Edits to a minibinder against an Aliidiomarina histidine kinase

The target is a histidine kinase from Aliidiomarina, and the sequence used may represent a single domain of it. The binder is an 86-residue minibinder. All structures and binding effects described here are computed, not measured, and may be mistaken.

Target sequence: MTFINKFESLDKELLSQYHELLGEEGLTQSLDTFARLMPEYIAELERFAQAQQDDDFRRQAHKVKGGCRSLGFARLGALMQYLEKDHWQWSEVPALIADARQWLAEDQETARQWLKAKS

Starting binder sequence: SKEEIKKKDRVLLRKAYFEAFAEGIDLPDSVYNYIVIDPPEKEINLSKFQEELGEQIAKLKKKYKGLSTDEELLEFFEELVKKFKN

The two are predicted to dock like this:
């Protein structure tokens, strides 16, 4: 996943625009919503992968991609686009899901530290 | 400036897209492209649009227990944007 490693973890310009428009409270609410939903959405990806349901898996990746990109989770969004649209083998997917979970944890922490520093 | 207004419009449209995501609505790329990447040329009342979008998404979720087709979703967002262009 060489090209995905070139993405910054967060789109900080987008996050700054959210902070300016919504304030700390509004952006925190969006981050909390994202944190609540993403583990279940990734678990659903994993269930579709275990069943090798290609269409369902790619539709779920598309949904997760939209959420990631809309809130500035850039490398997660790039990973979801790869899962949605690229050519890969099912044998690769467990490692990519593990990456998604790791990056979710890391990037959420980065976003919250960034927001705390803005306050 | 016009550029600052367009940035705010894009942020509010992305927020609206995120709200659809939070409601479990899977919006097609055409809707994302239409309202987030390449939004309408003319200025819209985004605070009113955001309010109406939330209400309409809730109605869609109740009515269809999920979404019908990409065409219906795109038409829905196109009609919302038209309402707030004036």
């Amino acid at each position: 996943m060489t090209f995905i490693n070139k993405f910054e973890s967060l789109d900080k310009e987008l996050l700054s625009q959210y902070h300016e428009l919504l304030g700390e409270e509004g952006l925190t609410q969006s981050l909390d919503t994202f944190a609540r939903l993403m583990p279940e959405y990734i678990a659903e990806l994993e269930r579709f992968a275990q069943a090798q349901q290609d269409d369902d898996f790619r539709r779920q990746a598309h949904k997760v991609k939209g959420g990631c990109r809309s809130l500035g989770f850039a490398r997660l969004g790039a990973l979801m686009q790869y899962l949605e649209k690229d050519h890969w083998q099912w044998s690769e997917v467990p490692a990519l899901i593990a990456d998604a979970r790791q990056w979710l944890a890391e990037d959420q922490e980065t976003a919250r530290q960034w927001l705390k520093a803005k306050s | 400036s016009k550029e600052e207004i367009k940035k705010k419009d894009r942020v509010l449209l992305r927020k609206a897209y995120f709200e659809a995501f939070a409601e479990g609505i899977d919006l097609p790329d055409s809707v994302y492209n239409y309202i987030v990447i390449d939004p309408p040329e003319k200025e819209i009342n985004l605070s009113k649009f955001q309010e109406e979008l939330g209400e309409q998404i809730a109605k869609l979720k109740k009515k269809y227990k999920g979404l019908s087709t990409d065409e219906e979703l795109l038409e829905f967002f196109e009609e919302l944007v038209k309402k707030f262009k004036n």

The site on the target is helical. It includes a largely nonpolar patch around Leu14, Tyr18, Leu21 and Leu22, a surface formed by Phe34, Leu37, Met38, Tyr41 and Gly67, and a mostly basic region containing His62, Lys63, Lys65, Arg69 and Lys85. The starting binder lays its first helix across the first two areas, while the following loop and second helix face the third. Every edit is to the binder, and each candidate is built from and compared with the current lead, initially the starting design.

(1) The first candidate carries p.Val11Thr and p.Tyr17Thr. Binder Val11 rests against target Gln17, Tyr18 and Leu21, and binder Tyr17 against target Gly66. Predicted affinity is essentially unchanged, and the edits are not kept. Thr11, similar in shape to valine, retains those contacts and adds a hydrogen bond to target Gln17, whereas Thr17 only grazes target Ser70. That gain may be offset by losses, which include the bond from binder Asp26 to target His62.

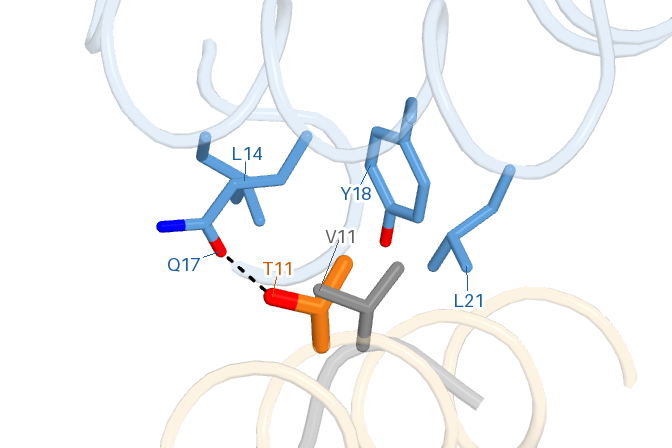
The p.Val11Thr edit beside target Leu14, Gln17, Tyr18 and Leu21, with the old side chain gray, the new one orange and target residues blue. Here and below, any dashes link polar atoms that lie close in one sampled model; the description keeps to bonds found in a majority of the models.

(2) This candidate combines p.Lys7Tyr, p.Arg14Leu, p.Tyr17Trp and p.Asp29Ser. Binder Lys7 brushes target Gln17, Arg14 contacts target Leu14, and Tyr17 covers target Gly66. Binder Asp29 hydrogen-bonds to target His62 and forms salt bridges with target Lys65 and Lys85, despite lying near the like-charged Glu84. Predicted affinity decreases, and the complex cannot be modelled reliably. Loss of the aspartate's charge is a plausible cause, although any of the edits could contribute.

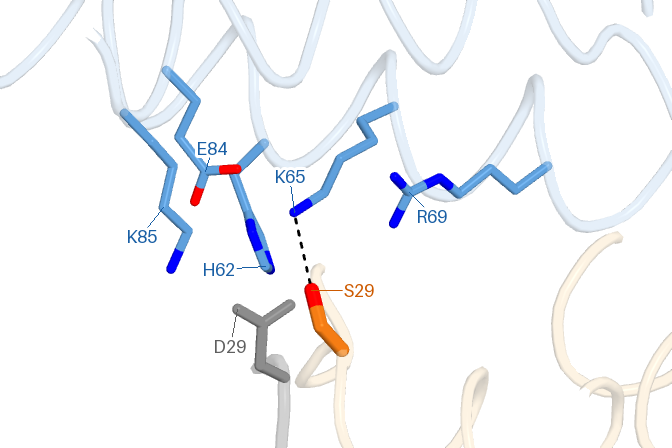
The p.Asp29Ser edit with target His62, Lys65, Arg69, Glu84 and Lys85.

(3) Here p.Phe21Arg accompanies p.Asp29Tyr. Binder Phe21 sits against target Tyr41, Lys63 and Gly67, with a backbone hydrogen bond to Tyr41, and Asp29 engages the target's basic region. The result is a decrease in predicted affinity, with no dependable binding mode. Placing a charge on a largely nonpolar surface and removing the acid from beside the lysines could each be costly.

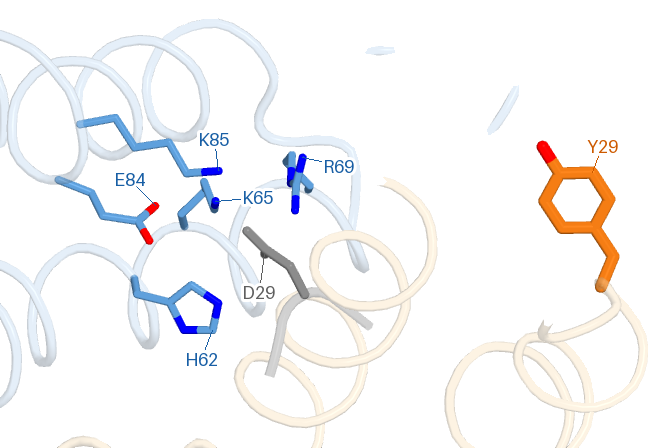
The p.Asp29Tyr edit, superimposed on the current lead's pose, near target His62, Lys65 and Lys85.

(4) The edits p.Ala22Phe and p.Pro28Leu alter two marginal contacts: binder Ala22 with target Thr33 and Leu37, and binder Pro28 with target His62. Predicted affinity decreases, and the binder's placement becomes uncertain. Phenylalanine may not fit the space available to alanine, or the loop may depend on proline's rigidity.

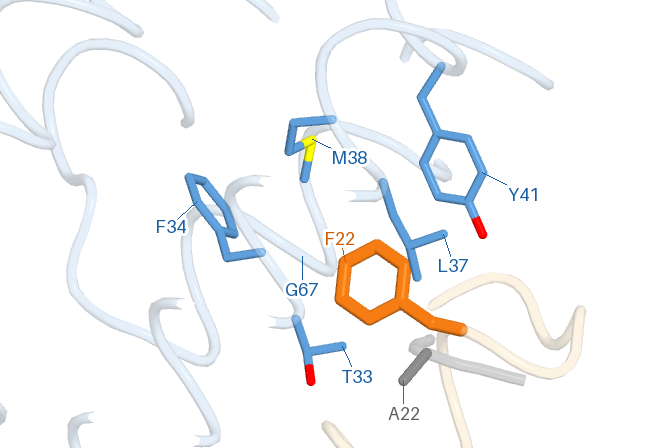
The p.Ala22Phe edit with target Thr33, Phe34, Leu37 and Met38.

(5) This candidate introduces p.Lys15Leu, p.Tyr32Glu, p.Glu43Pro and p.Gln50Leu. Binder Lys15 lies against target Leu22 and Tyr32 against target Arg69, while Glu43 and Gln50 make no lasting target contact. Predicted affinity increases, and the candidate becomes the current lead with all four edits. Leu15 contacts target Tyr18 as well as Leu22 and makes a backbone hydrogen bond to Tyr18. Glu32 forms salt bridges with target Lys65 and Arg69, while Pro43 and Leu50 stay clear of the target. A nonpolar side chain on the nonpolar patch and an acid beside basic residues both make chemical sense, but their contributions cannot be separated.

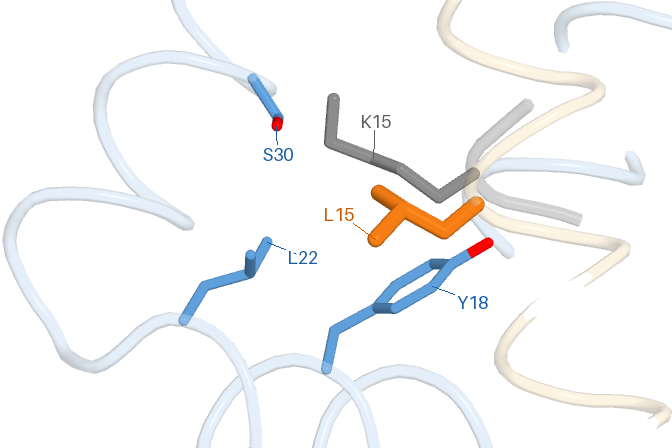
The p.Lys15Leu edit with target Tyr18, Leu22 and Ser30.

(6) The single edit p.Glu19Arg reverses the charge of a first-helix residue that has no persistent contact with the target. Predicted affinity decreases. Arg19 merely skims target Leu22, which does not explain the result. One possibility is that extra positive charge disturbs the binder's already basic first helix.

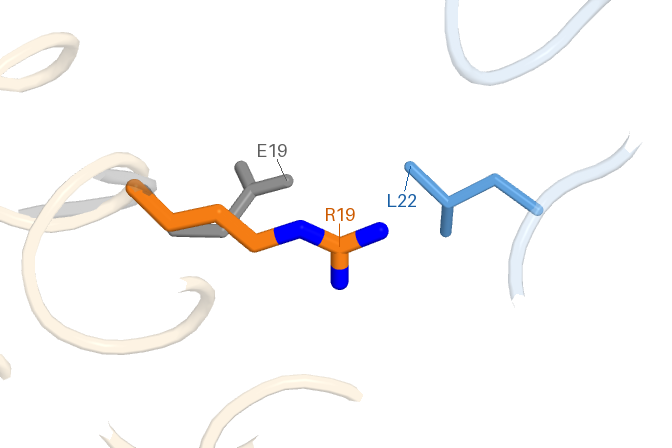
The p.Glu19Arg edit near target Leu22.

(7) Two binder lysines, neither in regular contact with the target, are replaced by p.Lys8Leu and p.Lys85Ile. This candidate also shows a decrease in predicted affinity. Leu8 just reaches target Leu21, and Ile85 remains off the interface. The contacts offer no clear cause, though both edits probably leave nonpolar surface exposed to solvent.

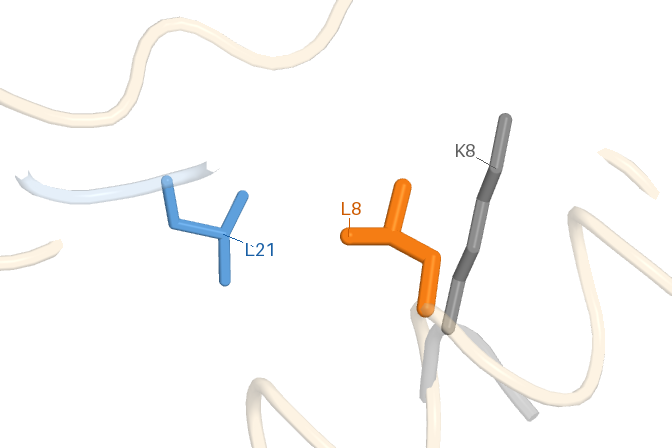
The p.Lys8Leu edit near target Leu21.

(8) The next candidate pairs p.Phe21Leu with p.Leu27Val. In the current lead, binder Phe21 lies against target Tyr41 and Gly67, and Leu27 lightly touches target His62. Predicted affinity decreases sharply, and no reliable complex emerges. Leucine may cover the surface over Gly67 less well than a flat ring does, although the branched valine could also distort the binder's loop.

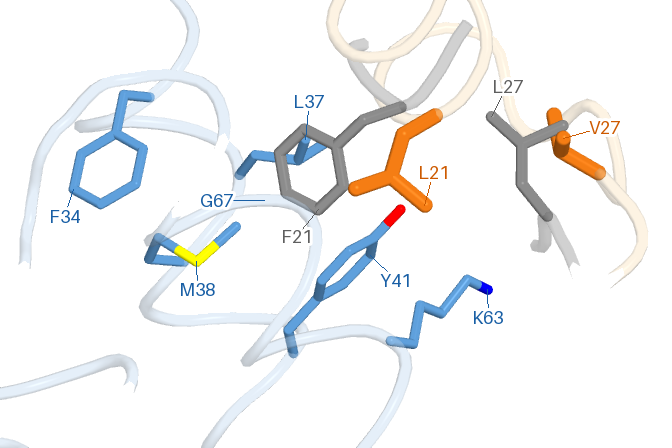
The p.Phe21Leu and p.Leu27Val edits with target Phe34, Leu37, Tyr41, Lys63 and Gly67.

(9) With p.Phe21Trp and p.Glu78Lys, the ring facing target Tyr41 and Gly67 changes, together with a fourth-helix residue away from the interface. An increase in predicted affinity follows, and both edits pass into the current lead. Trp21 spreads across target Phe34, Leu37, Met38, Tyr41 and Gly67 and hydrogen-bonds to the backbone of target Lys63. Lys78 makes no lasting contact. The larger ring and its NH donor are the likelier source of the gain, but neither edit is tested alone.

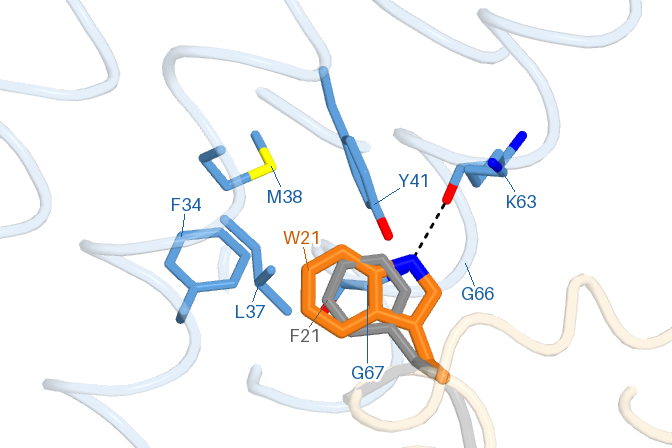
The p.Phe21Trp edit with target Phe34, Leu37, Met38, Tyr41, Lys63 and Gly67.

(10) This candidate contains p.Arg14Ile, p.Trp21Arg, p.Asp26Gln and p.Glu32Tyr. Binder Arg14 contacts target Leu14 and bonds through its backbone to target Tyr18, and Trp21 occupies the surface around target Gly67. Binder Asp26 hydrogen-bonds to target His62 and touches Lys63, while Glu32 pairs with target Arg69. The decrease in predicted affinity is large, and the binding mode is unresolved. Exchanging the central ring for a charge while removing two acids probably weakens several parts of the interface at once.

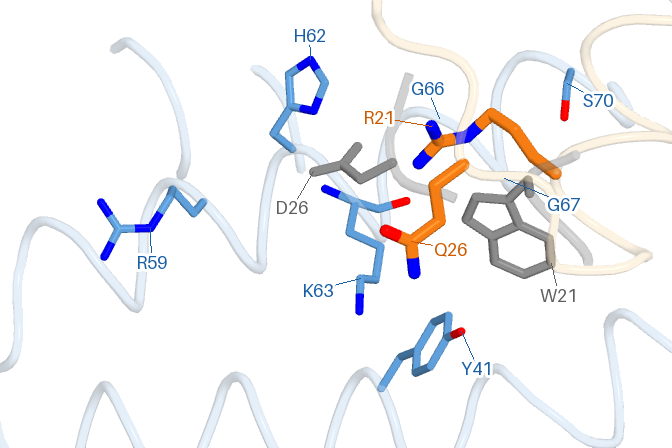
The p.Trp21Arg and p.Asp26Gln edits, superimposed on the current lead's pose, with target Tyr41, His62, Lys63 and Gly67.

(11) Applied alone, p.Asp29Tyr replaces the binder residue that links target His62, Lys65 and Lys85. Predicted affinity decreases. Tyr29 leans on His62 but forms no salt bridges. Binder Asp26 loses its contacts with target His62 and Lys63, and binder Glu32 trades its pairing with target Arg69 for a hydrogen bond to His62. Asp29 thus appears to organize the surrounding polar network as well as supplying charge.

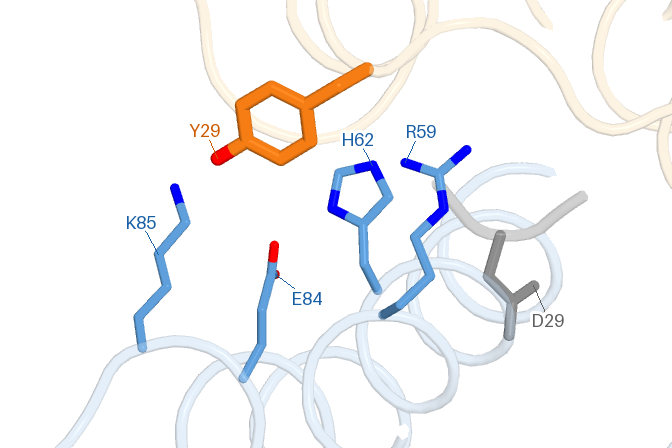
The p.Asp29Tyr edit, with the old binder superimposed on the new pose, beside target Arg59, His62, Glu84 and Lys85.

(12) The edits p.Trp21Phe and p.Glu32Tyr restore two starting residues, replacing the indole that spans target Phe34, Met38 and their neighbors, and the acid paired with target Arg69. Predicted affinity stays about level, so the current lead stands. Phe21 covers a smaller area, on target Leu37, Tyr41 and Gly67. Tyr32 lies along target Arg69, which now forms a salt bridge with binder Asp29. That rearrangement may compensate, and the result cautions against treating either Trp21 or Glu32 as essential.

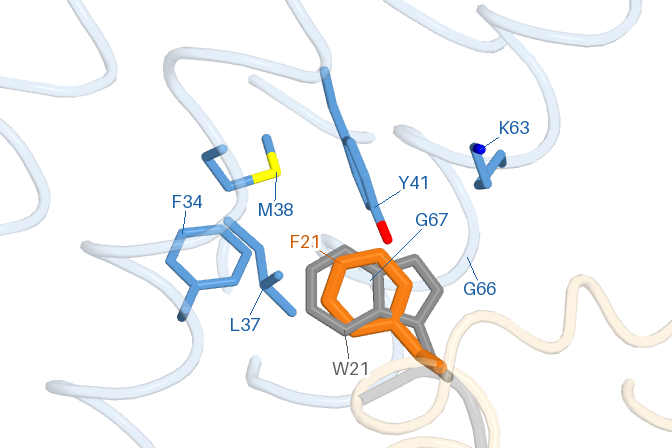
The p.Trp21Phe edit with target Phe34, Leu37, Met38, Tyr41 and Gly67.

(13) Here p.Glu32Tyr is joined by p.Leu12Ile, p.Leu74Ile and p.Glu79Lys. Binder Glu32 pairs with target Arg69, Leu12 contacts target Leu21, and the other two residues lie off the interface. There is no appreciable change in predicted affinity, and the edits are dropped. Ile12 only brushes target Leu21, and binder Leu15 no longer rests on target Tyr18, but binder Trp21 gains contact with target Gly66. Tyr32 again lies along target Arg69 while binder Asp29 takes over the salt bridge, suggesting that Arg69 accepts either a ring or an acid at position 32.

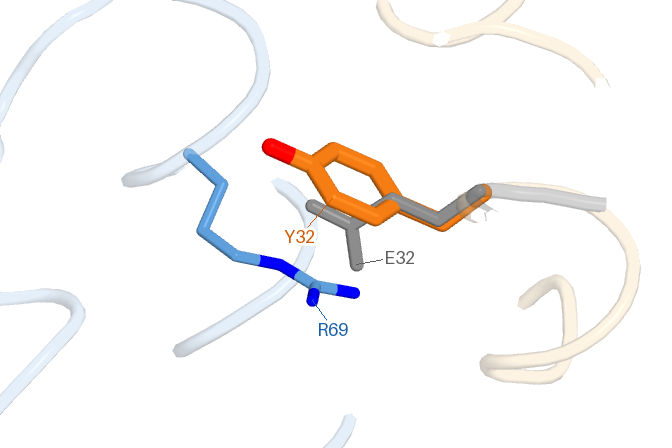
The p.Glu32Tyr edit beside target Arg69.

(14) The conservative edit p.Arg14Lys affects the binder residue that touches target Leu14 and makes a backbone hydrogen bond to target Tyr18. Predicted affinity increases markedly, and Lys14 enters the current lead. Both contacts persist, while binder Phe18 loses contact with target Thr33 and binder Asp26 loses its bond to target His62. These changes do not account for the gain. The slimmer lysine may simply fit more easily than arginine's broad guanidinium group.

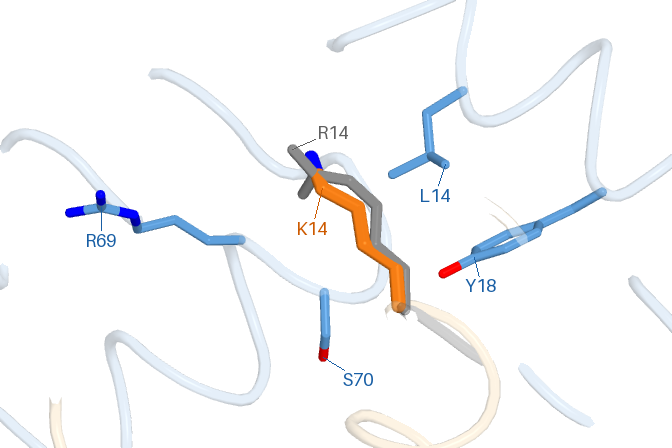
The p.Arg14Lys edit with target Leu14, Tyr18, Arg69 and Ser70.

(15) This candidate carries p.Phe18Asn and p.Gly54Pro. Binder Phe18 sits against target Ser30, Phe34 and Leu71, whereas Gly54, in the third helix, makes no steady contact. Predicted affinity increases, and both edits are carried forward. Asn18 hydrogen-bonds to target Ser70 and stays against Leu71, and Pro54 remains off the interface. Target His62 regains its bond to binder Asp26 and loses one to the backbone of binder Leu27. A compact amide may suit this partly polar spot, although an effect of proline on the binder's fold cannot be excluded.

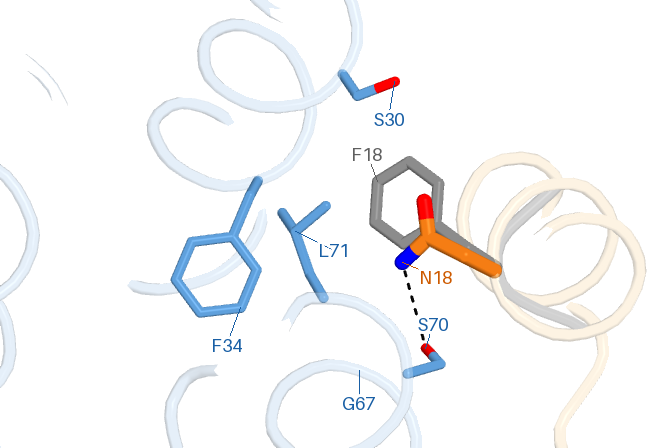
The p.Phe18Asn edit with target Ser30, Phe34, Ser70 and Leu71.

(16) The edits p.Val11Arg and p.Asp29Glu lengthen two binder side chains. Val11 nestles among target Leu14, Gln17 and Tyr18, and Asp29 links target His62, Lys65 and Lys85. A large decrease in predicted affinity results. Arg11 retains only Gln17. Glu29 keeps the bridge to Lys85 and remains near target Glu84, but loses His62 and Lys65, the latter passing to binder Glu32. Binder Asp26 also loses its bond to His62. Both positions seem to need short side chains, though either edit could dominate.

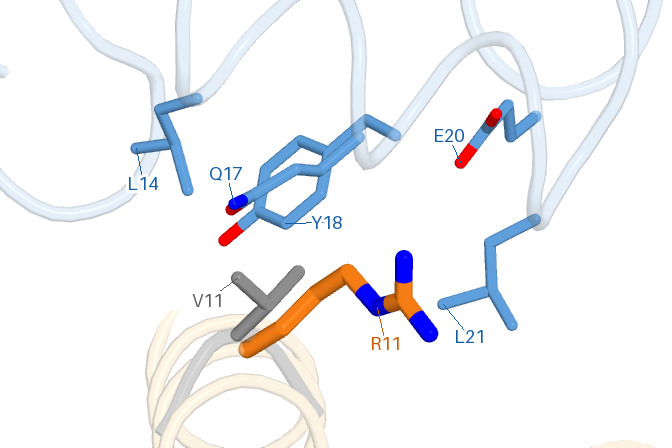
The p.Val11Arg edit with target Leu14, Gln17, Tyr18 and Leu21.

(17) The edit p.Ser47Glu changes a third-helix residue with no sustained target contact. Predicted affinity holds roughly steady, and the edit is not retained. Glu47 likewise stays off the target. Target His62 exchanges its bonds to binder Asp26 and Asp29 for one to the backbone of binder Leu27, and binder Leu50 reaches target Leu21. The bonding around His62 therefore appears somewhat flexible.

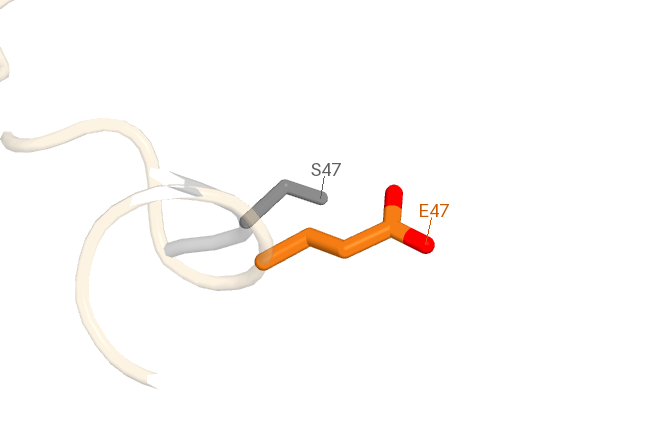
The p.Ser47Glu edit, with no target residue near enough to be drawn.

(18) This candidate combines p.Lys14Leu and p.Tyr17Ser. Binder Lys14 contacts target Leu14 and Tyr18, and binder Tyr17 covers target Gly66 and Ser70. Predicted affinity decreases steeply, leaving no trustworthy model of the complex. Because threonine at position 17 is tolerated in candidate 1, suspicion falls more on position 14, where leucine or isoleucine also features in candidates 2 and 10. None of these isolates that change.

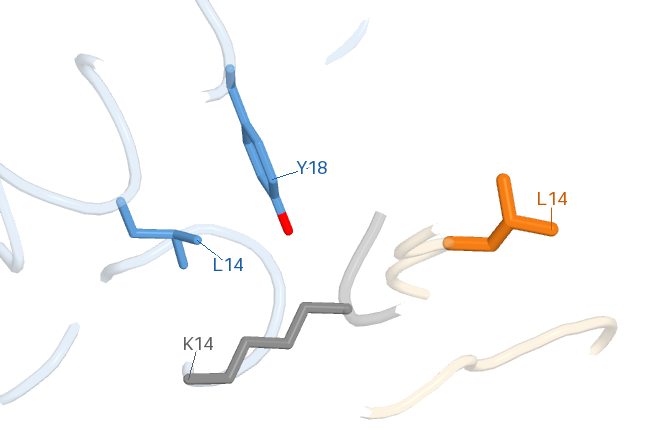
The p.Lys14Leu edit, superimposed on the current lead's pose, with target Leu14 and Tyr18.

(19) The edits p.Asn18Asp and p.Pro28Thr replace the amide bonded to target Ser70 and the loop residue that grazes target His62. The candidate shows a large decrease in predicted affinity, and the binder shifts on the target. Asp18 now bonds to target Ser30, and Thr28 contacts target His62 and Gly66. Binder Val11, Leu12 and Lys14 lose their respective contacts with target Gln17, Leu21 and Leu14, although Val11 and Lys14 find other partners. A charge beside target Leu71, a looser loop, or both may displace the first helix.

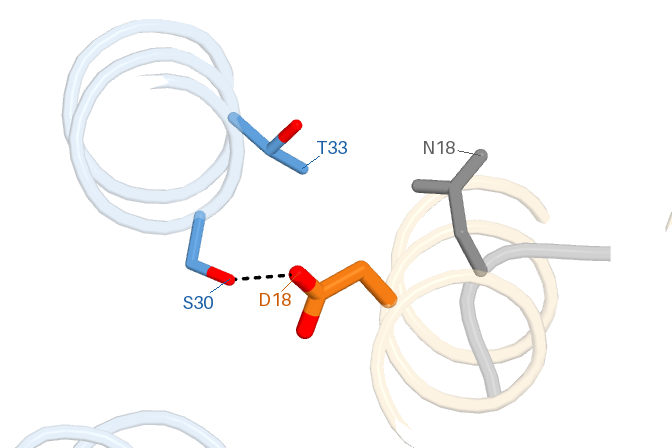
The p.Asn18Asp edit, with the old binder superimposed on the new pose, near target Ser30 and Thr33.

The best design overall is candidate 15. It carries p.Arg14Lys, p.Lys15Leu, p.Phe18Asn, p.Phe21Trp, p.Tyr32Glu, p.Glu43Pro, p.Gln50Leu, p.Gly54Pro and p.Glu78Lys. Its predicted affinity is far above that of the starting design, and its interface is modelled with confidence.

Final binder sequence: SKEEIKKKDRVLLKLAYNEAWAEGIDLPDSVENYIVIDPPEKPINLSKFLEELPEQIAKLKKKYKGLSTDEELLEFFKELVKKFKN

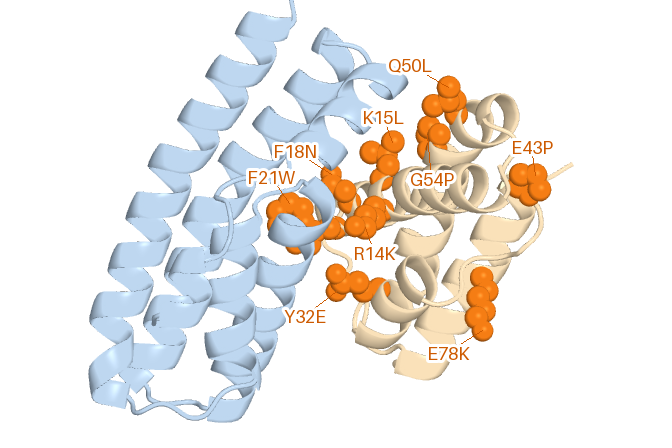
The final complex, with the target pale blue, the binder pale orange and side chains that differ from the start shown as orange spheres.

Against this target, the predictions favor a binder whose first helix carries most of the interface. Compact or aliphatic side chains at binder positions 11, 12 and 15 cover target Leu14, Tyr18, Leu21 and Leu22, with support from binder Leu46 on Leu21 and a salt bridge from binder Lys7 to target Glu13. Position 14 favors lysine over arginine, the clearest gain from a single edit. Position 18 suits a neutral amide facing target Ser70. Position 21 favors an aromatic ring over target Tyr41 and Gly67, with tryptophan giving the broadest coverage. The target's basic region is best served by aspartates at binder positions 26 and, especially, 29, while position 32 accepts glutamate or tyrosine.

The predictions argue directly against tyrosine at binder position 29 and arginine at 19. On the weaker evidence of combined edits, they also disfavor other replacements of Asp29, arginine at 11, aliphatic residues at 14, an acid at 18, nonaromatic residues at 21, added bulk at 22, and the loss of Pro28.